An asparagine on one strand of the target, a C1q domain-containing protein from Bacillaceae, lay at the centre of the site, with acidic residues just before it and a hydrophobic patch alongside. The binder was a nanobody, numbered here sequentially along its chain. All structures and effects on binding were computed, not measured.

Target: MGVEPHKAQQSVFMAAATTSQEVGPADIKQIMYPDQILDLNNEYNPGTSTFEPKQDGVYFIIARLAYVPDVGTNYSVKMFIIINDENVAATDNDFIGAPLTNNNHVSVSTITQLSKGDRVQIFAQAITDGNTDPDPSLTHFEAIRFPL

Starting nanobody: QVQLVESGGGLVQAGGSLRLACIASGRTSLIFAMAWFRQAPGKEREFVAAINDFDGTTYYGESVKGRFTISRDNAKNTVYLQMNRLKPEDTAVYFCAASSKFGGDRTVESEYNFWGQGTQVTVSS

The two are predicted to dock like this:
Amino acid sequence: MGVEPHKAQQSVFMAAATTSQEVGPADIKQIMYPDQILDLNNEYNPGTSTFEPKQDGVYFIIARLAYVPDVGTNYSVKMFIIINDENVAATDNDFIGAPLTNNNHVSVSTITQLSKGDRVQIFAQAITDGNTDPDPSLTHFEAIRFPL
Amino acid sequence: QVQLVESGGGLVQAGGSLRLACIASGRTSLIFAMAWFRQAPGKEREFVAAINDFDGTTYYGESVKGRFTISRDNAKNTVYLQMNRLKPEDTAVYFCAASSKFGGDRTVESEYNFWGQGTQVTVSS
Repeated sequence: MGVEPHKAQQSVFMAAATTSQEVGPADIKQIMYPDQILDLNNEYNPGTSTFEPKQDGVYFIIARLAYVPDVGTNYSVKMFIIINDENVAATDNDFIGAPLTNNNHVSVSTITQLSKGDRVQIFAQAITDGNTDPDPSLTHFEAIRFPL
Repeated sequence: QVQLVESGGGLVQAGGSLRLACIASGRTSLIFAMAWFRQAPGKEREFVAAINDFDGTTYYGESVKGRFTISRDNAKNTVYLQMNRLKPEDTAVYFCAASSKFGGDRTVESEYNFWGQGTQVTVSS
């Protein structure tokens, strides 16, 4: 006889990427995080890299990437948290001191109210051609619902 | 939470020019596009012009194409509408609008989730 947890359903997912992804000036591009590490409530679709909560609530959302420009000129990278096709949080990092030889780490986070069935995705744009770093420790997307 | 404030409206003779400005404040990093709409008395609100924040692409309503120019000063979070060869038919309240929505049709009013209070433009014959 099994005993099920009696607390409200836990809502946590963690995902990463292990392949490089092009990020440049041509458009604002969705960043894919296809490598699901954790998904306690089956709320993350790794094939579309979309978090879809099953419960209304307040969520902490964080995403990051490391950016590798094709050439070491000065540049900027923007990241966005997009909920139902709407930009709800953004960061904009300038990287100065060309020639640049180091990877640069960018993150965006927010605490926000979500409704059941909302779709949460991560987008980015850079003013230069480049790629995300394929190290999964550097390219993460995760969220957690605050307990009531 | 984005606030938009229009300025530059007024009375002008037909054939004249006027430049509207819209200053955005608050969480302006959320904005993906800005636009101008207008509403004459007794008429539906009409699309005038829009500009994407991220790539600078512009869109114009057919009735203003070739006469109006939308532009943006990213350093000041300001969008402008240069209106040339004004006609009495251009008389309206002009509203600034902004969208935090990714994608969609920039000519559609429902695309825009932030709105200014409007500025009156009156073109006399």

That asparagine, Asn87, was met by the binder's Ser29, Leu30 and Phe32 in CDR1 and Ser100 in CDR3.

## Round 1: Leu30Trp and Phe32Arg

Set against the running best, then the starting design, this variant showed inferior predicted binding. The binder's Leu30 had packed against the target's Asn87 and Val88, and Phe32 against Ile28, Phe80, Ile82 and Asn87. No reliable pose emerged. Extra bulk at 30 or a charge on the hydrophobic patch could have been responsible.

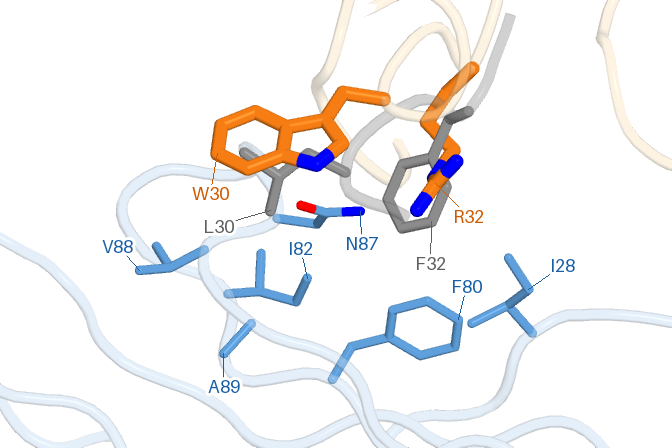
Leu30Trp and Phe32Arg near the target's Ile28, Phe80, Ile82, Asn87 and Val88, with old side chains gray, new ones orange and target residues blue. In every panel, a dashed line is a polar contact in that particular model; only those that persist from model to model count as bonds in the text.

## Round 2: Ser100Arg

The Ser100Arg form was predicted to grip the target about as tightly as the running best. A hydrogen bond to the target's Glu86 became a salt bridge, while the backbone bond to Asn87 persisted. Charge pairing brought no evident gain, and the edit was not kept.

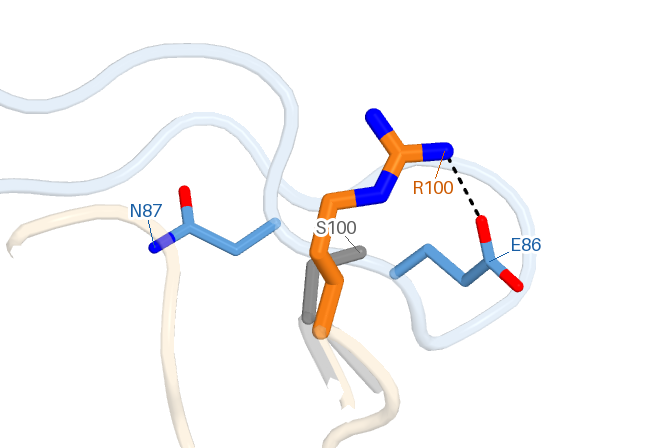
Ser100Arg beside the target's Glu86 and Asn87.

## Round 3: Arg27Tyr and Ser100Gly

According to the prediction, this variant bound worse than the running best. The binder's Arg27, in CDR1, had hydrogen-bonded to the target's Val88 backbone, and Ser100 to Glu86. The variant could not be placed confidently, and losing either side chain might explain that.

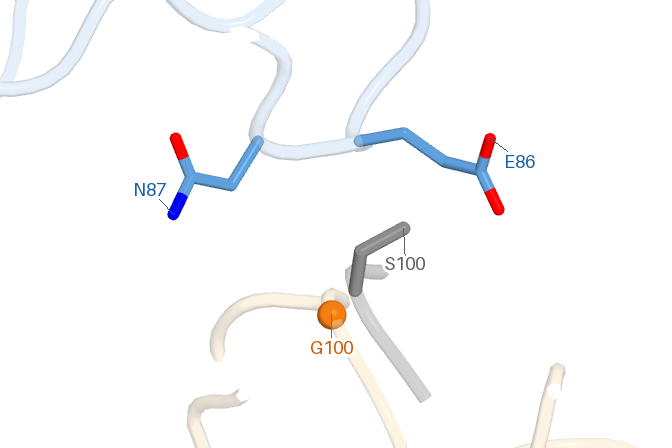
Ser100Gly beside the target's Glu86 and Asn87.

## Round 4: Ser100Pro and Asn113Gly

These edits seemed to hurt modelled binding. Both original CDR3 residues had hydrogen-bonded to the target's Glu86, which neither new side chain could do. Proline also lacks a backbone NH, possibly disturbing the pairing with Asn87, though the pose was too uncertain to tell.

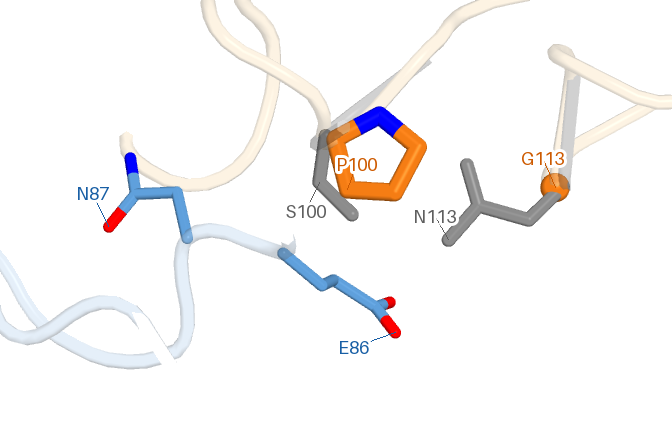
Ser100Pro and Asn113Gly, laid onto the earlier design's pose, near the target's Glu86 and Asn87.

## Round 5: Phe54Leu and Ser100Arg

By the model's reckoning, this was a weaker binder than the running best, and it had no dependable pose. Since Ser100Arg alone had been neutral, suspicion fell on CDR2, where leucine replaced a ring that had rested on the target's Ile28.

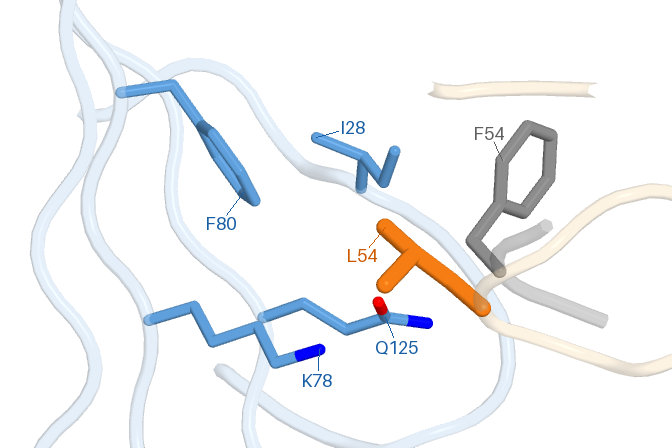
Phe54Leu near the target's Ile28, Lys78, Phe80 and Gln125.

## Round 6: Leu30Arg

Leu30Arg moved predicted binding downward. Leucine's snug contact with the target's Asn87 and Val88 gave way to an unresolved complex. A long, charged side chain probably suited that stretch of strand poorly.

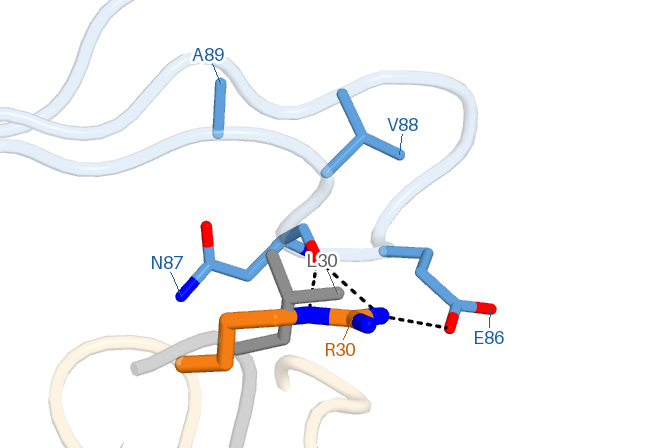
Leu30Arg beside the target's Glu86, Asn87, Val88 and Ala89.

## Round 7: Phe54Asn

Compared with the running best, Phe54Asn gave inferior computed binding, with no trustworthy pose. A small polar amide presumably could not cover the target's Ile28 as the ring had.

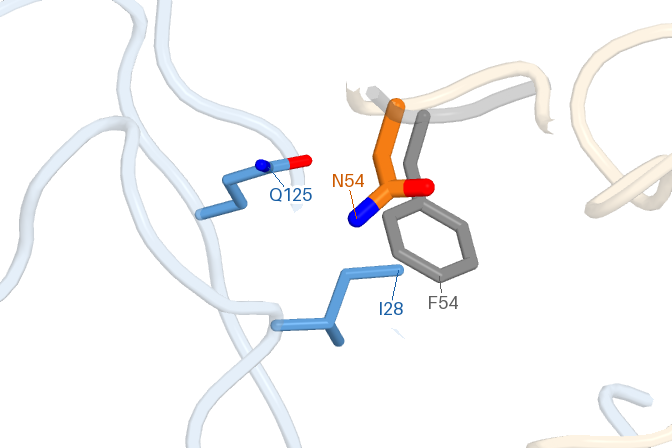
Phe54Asn near the target's Ile28 and Gln125.

## Round 8: Ser100Arg and Lys101Arg

This form was predicted to grip the target more tightly, and it became the running best. Arg100 formed a salt bridge with the target's Glu86 and packed against it and Asn87. Lys101 had only grazed Asp85 and Glu86, whereas Arg101 lay against Glu86, paired with its charge and hydrogen-bonded to the Asn84 backbone. The binder's Phe102 lost its packing against Asp85.

Given round 2, the gain probably came from Arg101, alone or with Arg100. Arginine's broad guanidinium group can engage several oxygens at once.

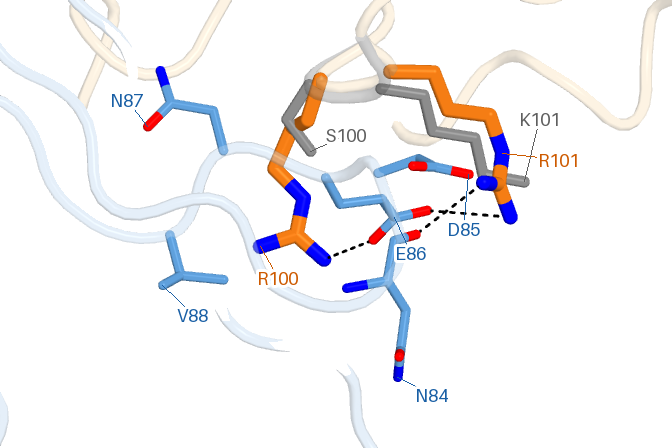
Ser100Arg and Lys101Arg along the target's Asn84, Asp85, Glu86 and Asn87.

## Round 9: Leu30Ile and Phe32Asn

The prediction had this variant binding far worse than the running best, without a credible pose. Asparagine would have left the target's Ile28, Phe80 and Ile82 poorly covered, though reshaping the side chain against Val88 may also have contributed.

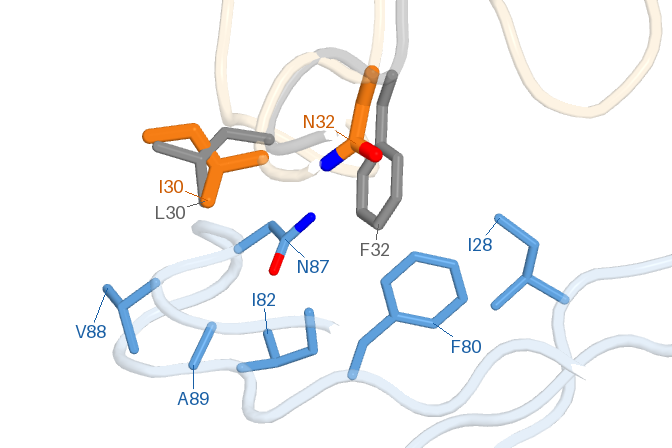
Leu30Ile and Phe32Asn near the target's Ile28, Phe80, Ile82, Asn87 and Val88.

## Round 10: Ser29Gly and Phe32Tyr

This pair seemed to hurt modelled binding badly, and no arrangement was convincing. Ser29 had bonded through its backbone to the target's Asn87. Glycine may have loosened that loop, or tyrosine's hydroxyl may have fitted poorly in the hydrophobic patch.

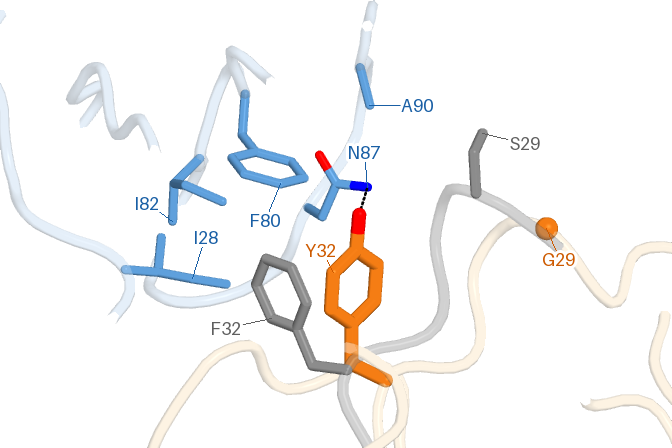
Ser29Gly and Phe32Tyr near the target's Ile28, Phe80, Ile82, Asn87 and Ala90.

## Round 11: Ser29Asn and Phe54Tyr

The model reckoned this variant a stronger binder, and both edits were carried forward. Asn29 kept the bond to the target's Asn87 and reached Ala90, packing against it and hydrogen-bonding to its backbone. Tyr54 preserved the contact with Ile28 and a backbone bond to Gln125 that Phe54 had by then acquired. Arg101 stopped packing against Glu86. The new contacts belonged to Asn29, but neither edit was tested alone.

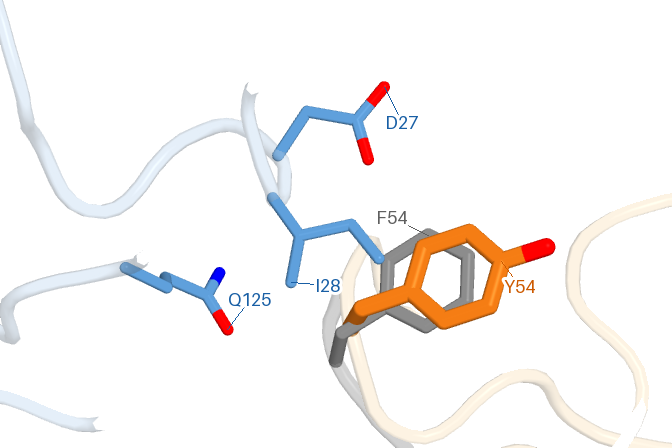
Phe54Tyr near the target's Asp27, Ile28 and Gln125.

## Round 12: Tyr54Asp

Tyr54Asp sent predicted binding sharply downward. Asp54 retained the contacts with the target's Ile28 and Gln125, and CDR3 even gained some packing, so the contacts did not explain the loss. A small carboxylate plausibly made a poor substitute for a ring beside Ile28 and the acidic Asp27.

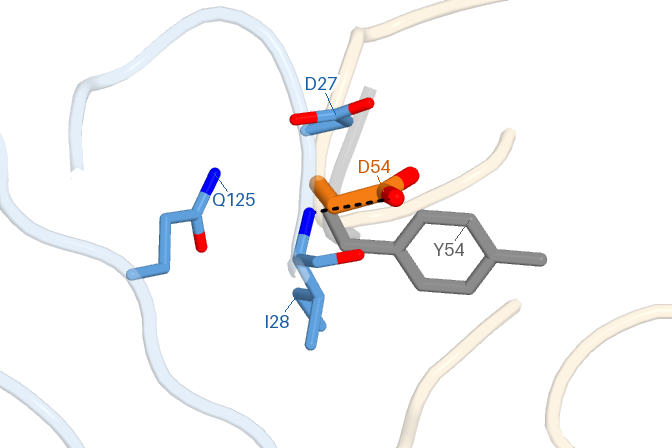
Tyr54Asp near the target's Asp27, Ile28 and Gln125.

## Round 13: Arg101Asn

Against the running best, Arg101Asn showed far inferior predicted binding, and its pose was undetermined. Short, neutral asparagine could not reproduce the salt bridge to the target's Glu86, suggesting that reach and positive charge mattered here.

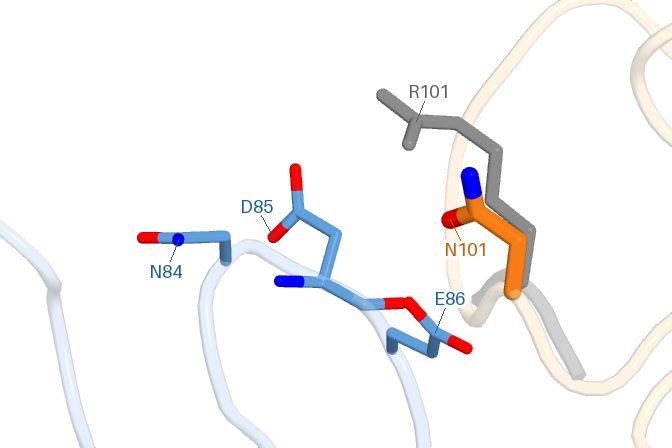
Arg101Asn beside the target's Asn84, Asp85 and Glu86.

## Round 14: Asn29Tyr and Phe32Ala

This form was expected to grip the target much less tightly, and it found no secure placement. Alanine removed the ring from the target's hydrophobic patch, while tyrosine replaced the amide that had reached Ala90. Either change could have been costly.

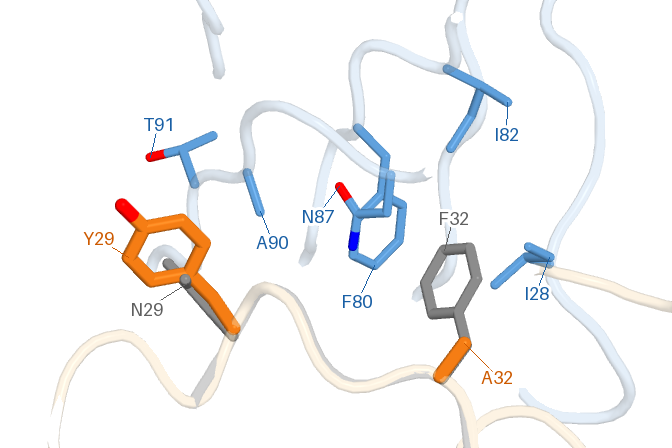
Asn29Tyr and Phe32Ala, laid onto the earlier design's pose, near the target's Ile28, Phe80, Ile82, Asn87 and Ala90.

## Round 15: Phe102Ile

According to the prediction, Phe102Ile bound better, and it became the running best. Like phenylalanine, isoleucine packed against the target's Ile28 and Phe123 and paired its backbone with Asp85. The unchanged contacts left the gain unexplained, though a compact, branched side chain may have fitted more easily.

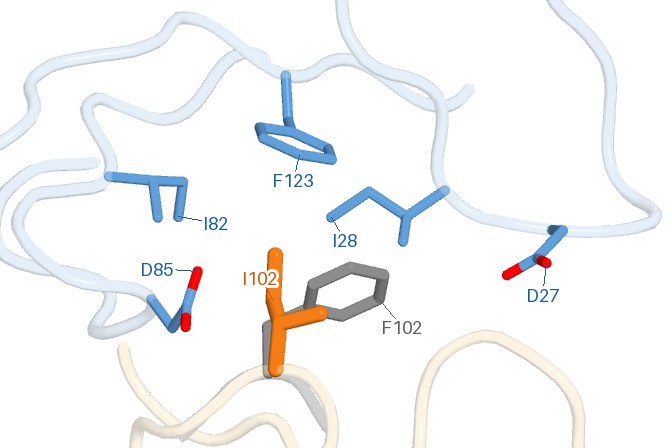
Phe102Ile near the target's Ile28, Ile82, Asp85 and Phe123.

## Round 16: Tyr54Met and Arg100Trp

These edits seemed to hurt computed binding severely. Met54 spread across the target's Ile28, Lys78, Phe80 and Gln125 but lost the backbone bond to Gln125. Trp100 kept only the backbone pairing with Asn87, forfeiting the Glu86 salt bridge, and Asn29 let go of Asn87 and its packing on Ala90. Broader packing apparently did not repay the lost polar contacts.

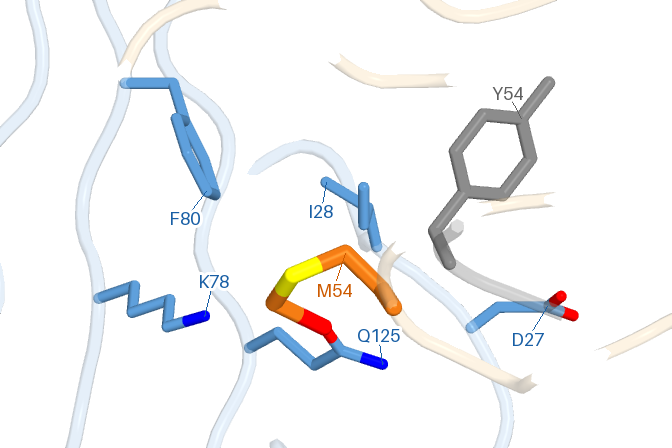
Tyr54Met near the target's Ile28, Lys78, Phe80 and Gln125.

## Round 17: Asp55Met and Arg100Ser

By the model's reckoning, this was a far weaker binder than the running best. Met55, in CDR2, removed a like-charge approach to the target's Asp27 and touched Pro25. Ser100, however, gave up the Glu86 salt bridge, Arg101 lost one with Asp85, and Tyr54 lost its bond to Gln125. Hydrogen bonds regained by Arg27 and Asn113 did not compensate. Arg100 may have mattered more than in round 2, but Met55 could also have been responsible.

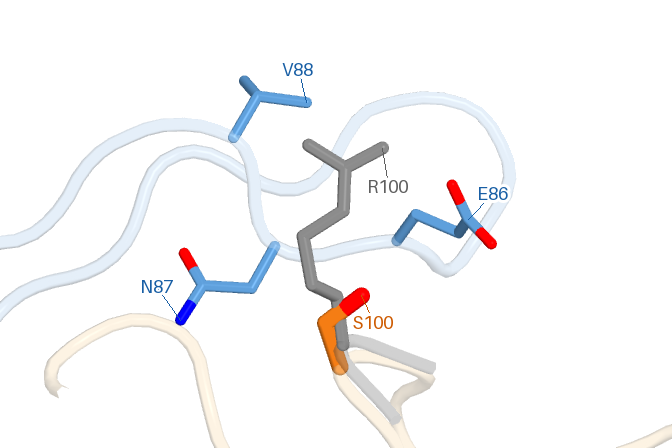
Arg100Ser beside the target's Glu86, Asn87 and Val88.

## Round 18: Leu30Ile

Leu30Ile shifted predicted binding downward. Isoleucine maintained the contacts with the target's Asn87 but no longer packed against Val88, and small gains at Arg27 and Arg100 did not offset this. Branching nearer the backbone probably gave it the wrong shape for this strand.

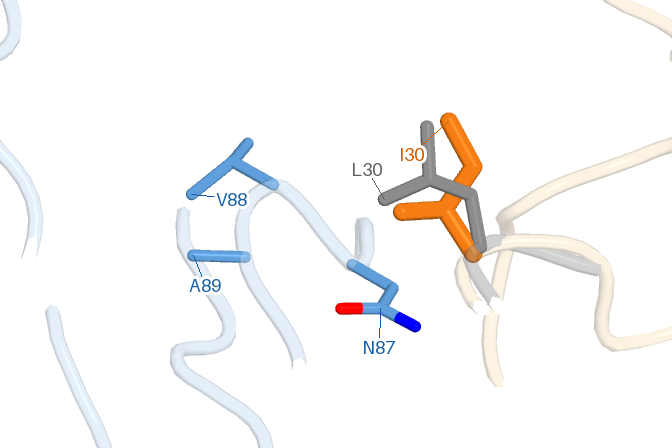
Leu30Ile beside the target's Asn87, Val88 and Ala89.

## What the predictions favored

The overall best was the round 15 design, carrying Ser29Asn, Phe54Tyr, Ser100Arg, Lys101Arg and Phe102Ile. It was predicted to bind far better than the start, with moderate confidence in its interface.

Final nanobody: QVQLVESGGGLVQAGGSLRLACIASGRTNLIFAMAWFRQAPGKEREFVAAINDYDGTTYYGESVKGRFTISRDNAKNTVYLQMNRLKPEDTAVYFCAASRRIGGDRTVESEYNFWGQGTQVTVSS

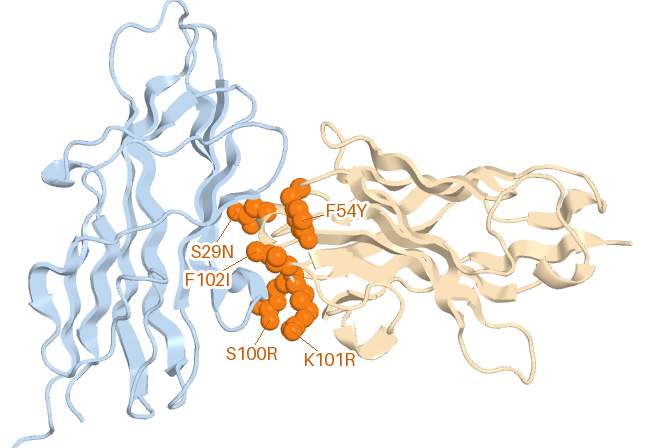
The final complex, with the target pale blue, the binder pale orange and side chains that differ from the start as orange spheres.

The predictions favored a binder that held the target's Asn87 through backbone bonds from positions 29, 30 and 100, with asparagine at 29 reaching Ala90 and leucine at 30 covering Val88. The acidic Asp85 and Glu86 suited arginines at 100 and 101, with the clearer evidence at 101. Around the target's Ile28, the preferred residues were an aromatic at 54, isoleucine at 102 and phenylalanine at 32, although 32 was never edited alone.

The changes to avoid, by these predictions, were replacing Leu30 even with its isomer, removing the ring at 32 or 54, putting a negative charge at 54, and shortening and neutralizing the side chain at 101.